Biochemist: The target is prephenate dehydratase from Pseudomonadota, possibly just one domain of it: MVLAKRNNSDEIKTVATHPAPQSLVAHQYDKIFANSNADAAVLCKAERADACITTLVAAKRYELNIVKKFGQVPMAFLLHSLKSAHHEAI

The starting antibody Fv, numbered sequentially along each chain, is: VH: QVQLVQSGAEVKKPGSSVKVSCKASGYTFTDKDIHWVRQAPGQGLEWIGYIDIKDGNTEYNQKFKDKATITADESTNTAYMELSSLRSEDTAVYYCARDPYVLDYWGQGTLVTVSS VL: DIQMTQSPSTLSASVGDRVTITCSASSSVSNLHWYQQKPGKAPKLLIYTTINLESGVPARFSGSGSGTEFTLTISSLQPDDFATYYCHQNNKNSSTFGQGTKVEVK

Structural biologist: All structures and binding effects here are computed estimates that experiments would need to confirm.

Biochemist: The first trial is H:K32R, in heavy-chain CDR-H1. The starting design has no reliable pose, so the lysine has no assignable partner. Predicted gain, loss, or no real change in binding?

Structural biologist: Loss. The variant also lacks a reliable pose, so contacts cannot explain it. The start remains the working design.

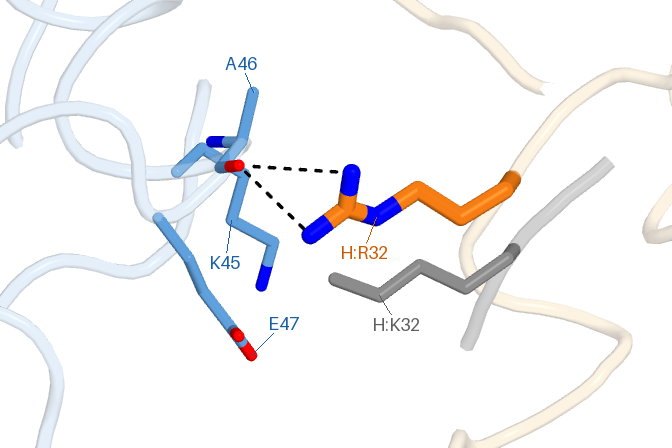
H:K32R near target K45, A46 and E47, with the old side chain gray, the new one orange and target residues blue. Here and below, any dashes link polar atoms that lie close in one sampled model; the text follows the consensus of the predictions, so the two can differ.

Biochemist: Next, H:K32R comes with light-chain L:S30I in CDR-L1 and L:I51R in CDR-L2, again with no contacts to go on. Is this variant predicted to bind less well?

Structural biologist: No, better, and all three are carried forward. A pose emerges, with H:R32 against the target's A46 and L:I30 against P19 and N35; L:R51 has no consistent partner. Isoleucine may supply useful nonpolar surface, but this trial cannot apportion credit.

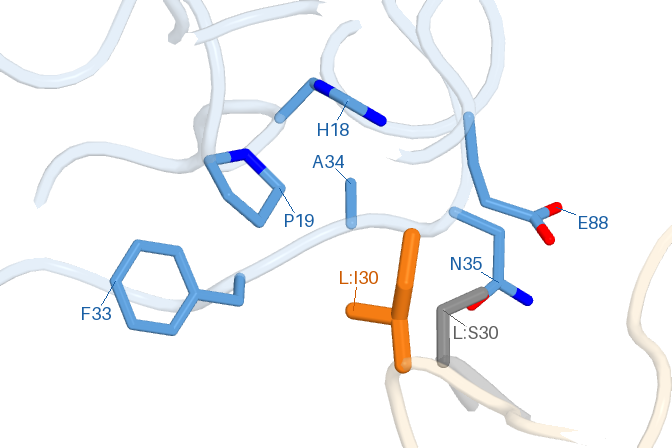
L:S30I near target P19 and N35, with the old binder laid onto the new pose.

Biochemist: L:N31 in CDR-L1 rests on target F33 and hydrogen-bonds to its backbone, while L:K92 in CDR-L3 has no steady contact. Would L:N31L with L:K92Q be expected to beat the working design?

Structural biologist: Probably not; it falls far short and loses the defined pose. Leucine's side chain cannot hydrogen-bond, a plausible cause, though L:K92Q may contribute.

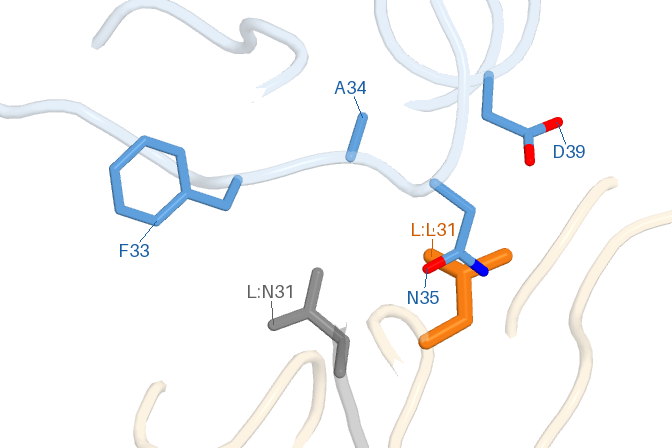
L:N31L near target F33 and N35, with the variant laid onto the earlier pose.

Biochemist: Say we make H:Y101L and L:S28L. The CDR-H3 tyrosine hydrogen-bonds to N35's side chain and backbone and lies against N35, D39 and L43; the CDR-L1 serine has no regular partner. Predicted gain, loss, or neither?

Structural biologist: Loss, with no dependable pose. Leucine lacks tyrosine's broad ring and hydroxyl, which may explain it, but the substitutions are not separated.

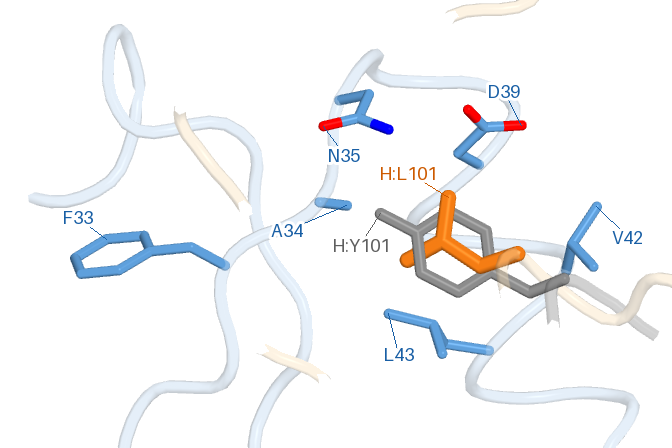
H:Y101L near target N35, D39, V42 and L43.

Biochemist: L:T49 in CDR-L2 sits against target I32 and L43. Does L:T49M bind less well in the prediction?

Structural biologist: Yes, much less well, and the pose becomes uncertain. Methionine suits hydrophobic neighbors in principle, but is probably too long for the space threonine occupies.

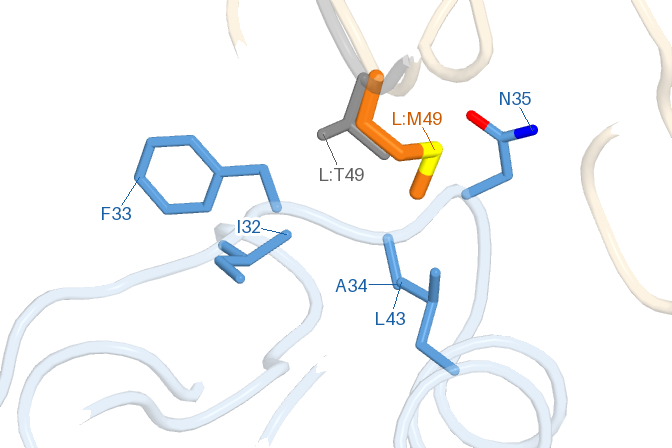
L:T49M near target I32 and L43, with the variant laid onto the earlier pose.

Biochemist: L:I30 touches P19 and N35. Would reverting it, L:I30S, be expected to beat the working design?

Structural biologist: Probably not; it falls far behind, with no settled pose. This isolates the isoleucine as important in this design, presumably because serine offers too little nonpolar surface.

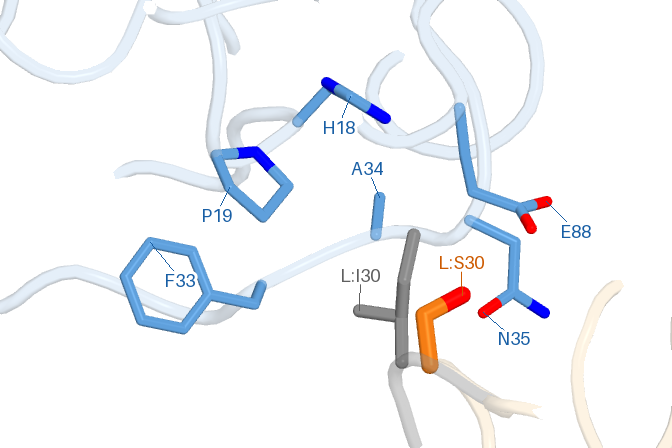
L:I30S near target P19 and N35, with the variant laid onto the earlier pose.

Biochemist: Say we introduce H:K54R in CDR-H2, where the lysine has no lasting target contact. What is the predicted effect on binding?

Structural biologist: No real change. The pose shifts and the arginine hydrogen-bonds to the backbone of target R61, but an extra contact need not bring a net benefit. The working design keeps lysine.

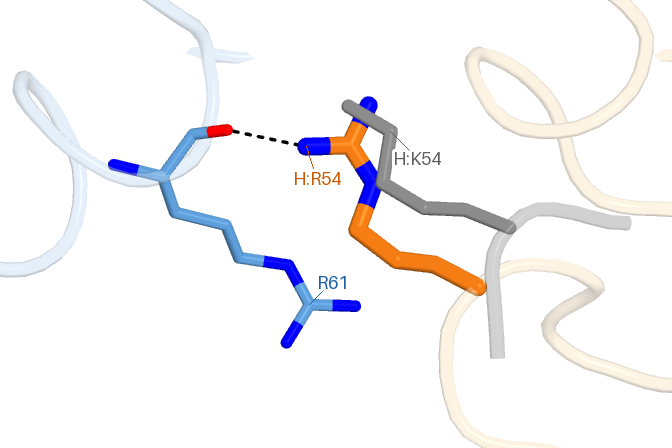
H:K54R near target R61.

Biochemist: Now take H:D99E with L:N31R. The CDR-H3 aspartate has no steady partner, and the asparagine holds F33 as before. Is the pair predicted to bind less well?

Structural biologist: No, better, and both join the working design. In a shifted pose, L:R31 forms a salt bridge with D39, while H:E99 stays unengaged. H:R32 trades A46 for a salt bridge with E47, H:Y101 gains a hydrogen bond to D39 and contact with V42, and L:I30 stops resting on P19 and N35. Pairing arginines with the target's acids probably helps, though neither substitution is tested alone.

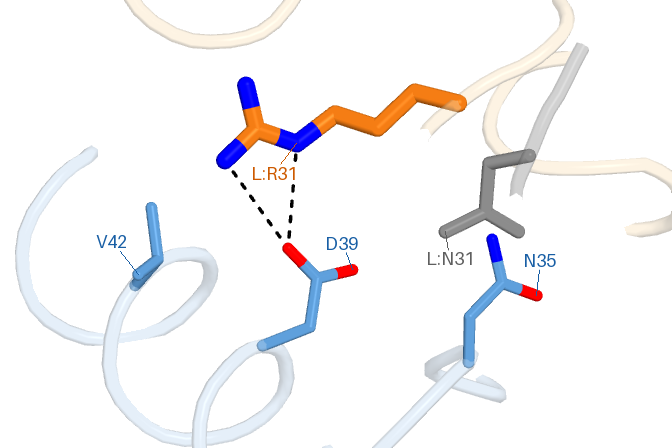
L:N31R near target N35, D39 and V42, with the old binder laid onto the new pose.

Biochemist: L:N91 in CDR-L3 makes no consistent target contact. If L:N91D were built, would it be expected to beat the working design?

Structural biologist: Most likely, yes, and it is kept. The aspartate has no steady target partner either, but L:I30 and L:R31 now nestle against D39, and L:T50 hydrogen-bonds to N35. The effect looks indirect, perhaps through positioning of neighboring loops.

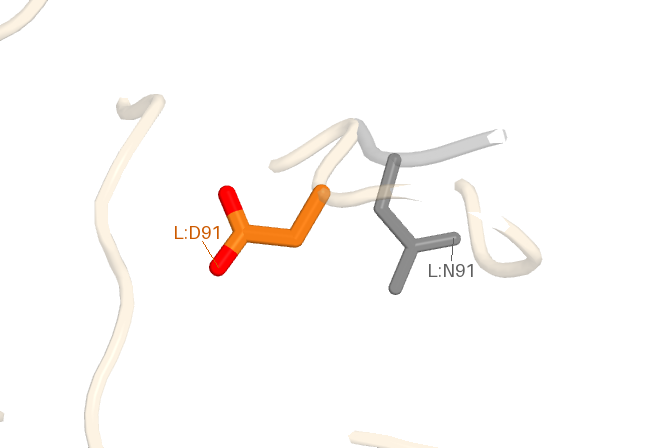
L:N91D, with the old binder laid onto the new pose and no target residue close enough to draw.

Biochemist: Say we combine L:Y48Q and L:N52I. The framework tyrosine lies against I32, L43 and R48; the CDR-L2 asparagine touches I32 and hydrogen-bonds to F33's backbone. Predicted gain, loss, or no change?

Structural biologist: A large loss, leaving no trustworthy pose. One substitution removes a ring from a largely hydrophobic patch and the other a hydrogen-bonding amide; either could be responsible.

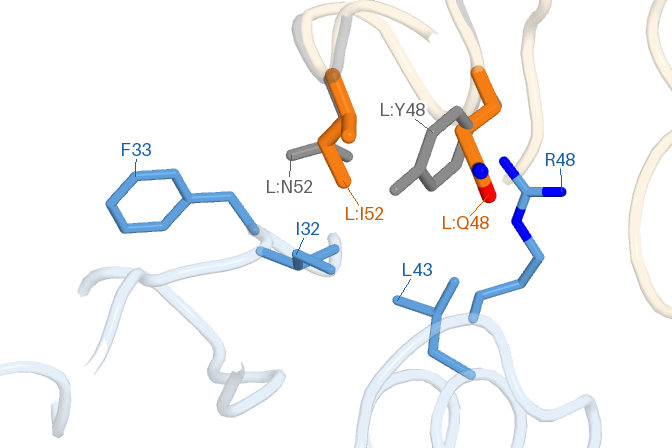
L:N52I and L:Y48Q near target I32, F33, L43 and R48, with the variant laid onto the earlier pose.

Biochemist: What about L:Y48W alone, replacing that same ring against I32, L43 and R48? Is modelled binding weaker?

Structural biologist: Yes, far weaker, and the pose is again unresolved. Being aromatic is apparently not enough; the larger indole may not fit.

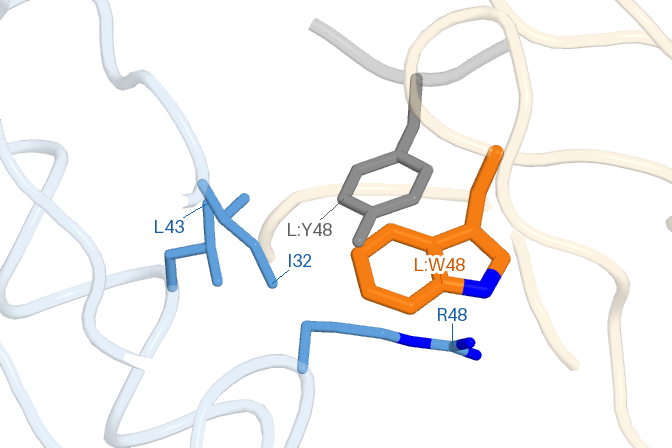
L:Y48W near target I32, L43 and R48.

Biochemist: Consider H:R32N, H:Y101W and L:Y48F together. H:R32 pairs with E47, H:Y101 hydrogen-bonds to D39 and covers D39, V42, L43 and R48, and L:Y48 sits as before. Would this be expected to beat the working design?

Structural biologist: Probably not; it falls well short. L:F48 preserves the tyrosine's contacts, but H:N32 loses E47, and H:W101 loses R48 and the hydrogen bond. L:R31 lets go of D39, and L:I30 leans on N35 instead of D39. Losing both of those salt bridges is a likely cause, though no single substitution can be blamed.

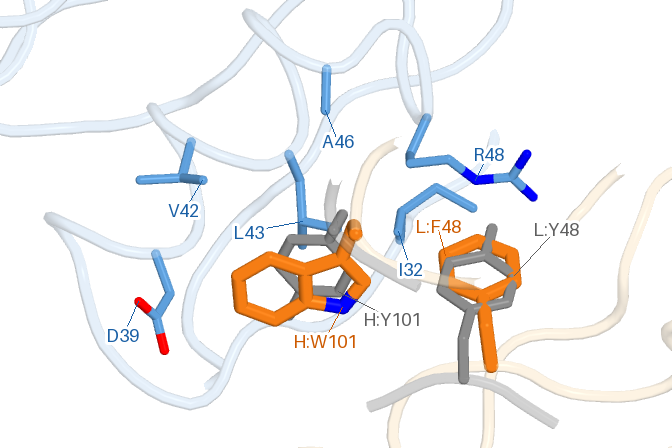
H:Y101W and L:Y48F near target I32, D39, V42, L43 and R48.

Biochemist: Say we make H:R32Y and L:I30V. The arginine bridges to E47; the isoleucine touches D39 and hydrogen-bonds to N35 through its own backbone. Predicted gain, loss, or neither?

Structural biologist: Loss. Valine keeps both contacts, whereas H:Y32 finds no steady partner and H:P100 comes away from A46. That suggests the missing positive charge matters more than the shorter side chain.

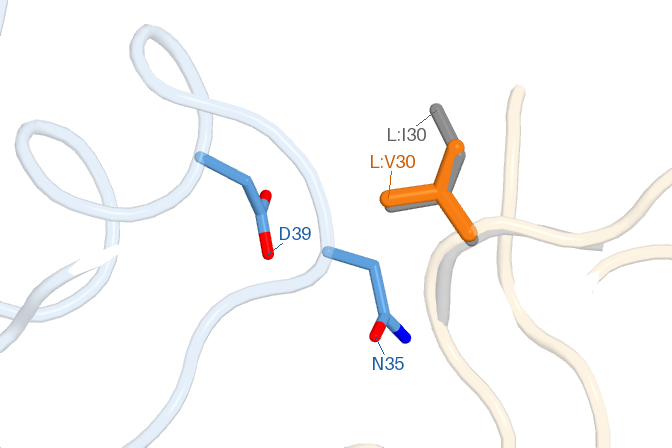
L:I30V near target N35 and D39.

Biochemist: H:P100 in CDR-H3 rests on A46, and L:R31 lies against D39 in a salt bridge. Is H:P100L with L:R31H predicted to bind less well?

Structural biologist: Yes, by a wide margin, and no clear pose survives. Histidine is shorter than arginine and mostly neutral, so probably serves D39 poorly; leucine may also crowd A46.

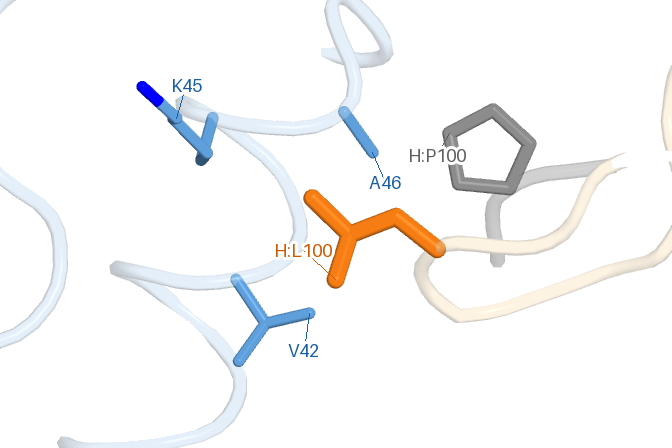
H:P100L near target V42, K45 and A46.

Biochemist: Take H:P100A, at that A46 contact, with L:T50S in CDR-L2, where threonine hydrogen-bonds to N35. Would they be expected to beat the working design?

Structural biologist: Probably not; they come out about even, and are not kept. Alanine only grazes A46 and R48, while serine retains the hydrogen bond. H:R32 adds a hydrogen bond to A46's backbone and L:I30 rests on N35, perhaps compensating.

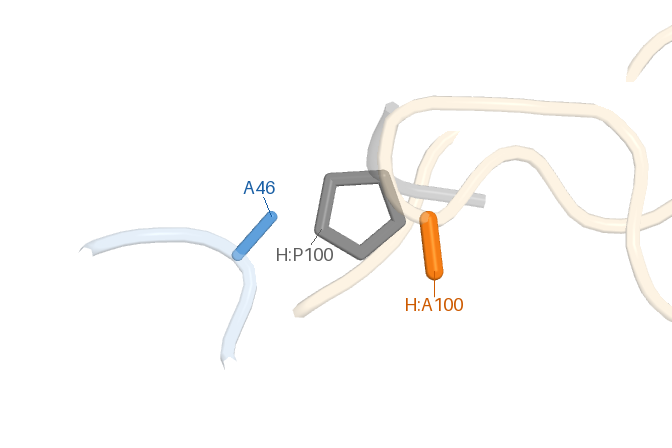
H:P100A near target A46.

Biochemist: Say we combine H:D52N in CDR-H2, L:I30S and L:K92D. Only the isoleucine has steady contacts, touching D39 and bonding through its backbone to N35. Predicted gain, loss, or no change?

Structural biologist: A large loss. L:S30 keeps the backbone bond but lies against N35 rather than D39. L:R31 sits less closely on D39, and L:T50 loses its hydrogen bond to N35. This fits the earlier serine result, although H:N52 and L:D92, still without target partners, could act indirectly.

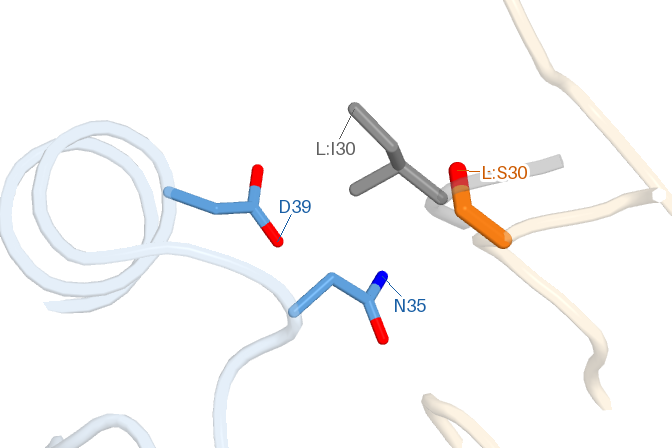
L:I30S near target N35 and D39.

Biochemist: Which design comes out best overall?

Structural biologist: The one carrying H:K32R, H:D99E, L:S30I, L:N31R, L:I51R and L:N91D. It is predicted to bind far better than the start, with a moderately confident interface: VH: QVQLVQSGAEVKKPGSSVKVSCKASGYTFTDRDIHWVRQAPGQGLEWIGYIDIKDGNTEYNQKFKDKATITADESTNTAYMELSSLRSEDTAVYYCAREPYVLDYWGQGTLVTVSS VL: DIQMTQSPSTLSASVGDRVTITCSASSSVIRLHWYQQKPGKAPKLLIYTTRNLESGVPARFSGSGSGTEFTLTISSLQPDDFATYYCHQNDKNSSTFGQGTKVEVK

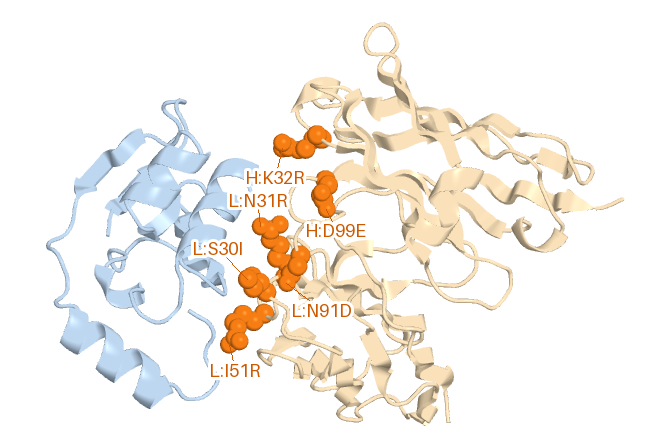
The final complex, with the target pale blue, the binder pale orange and side chains that differ from the start as orange spheres.

Biochemist: What does this target want from a binder?

Structural biologist: The predictions favor complementary charges around a snug aromatic contact. Arginines at L:31 and H:32 meet the target's helical D39 and loop residue E47, while H:D104 and L:E54 pair with R48. Tyrosines at H:101 and L:48 cover L43 and R48, the first also reaching D39 and V42, the second I32. Along the target's strand, L:R51 rests on F33 and L:N52 hydrogen-bonds to its backbone.

They also favor a branched nonpolar residue at L:30, a small hydroxyl-bearing one at L:50 for N35, a compact one at H:100 beside A46, and aspartate at L:91, apparently for indirect support. They argue against serine at L:30, methionine at L:49, tryptophan at L:48 and, less certainly because those substitutions come in combinations, giving up either acid-binding arginine or H:Y101.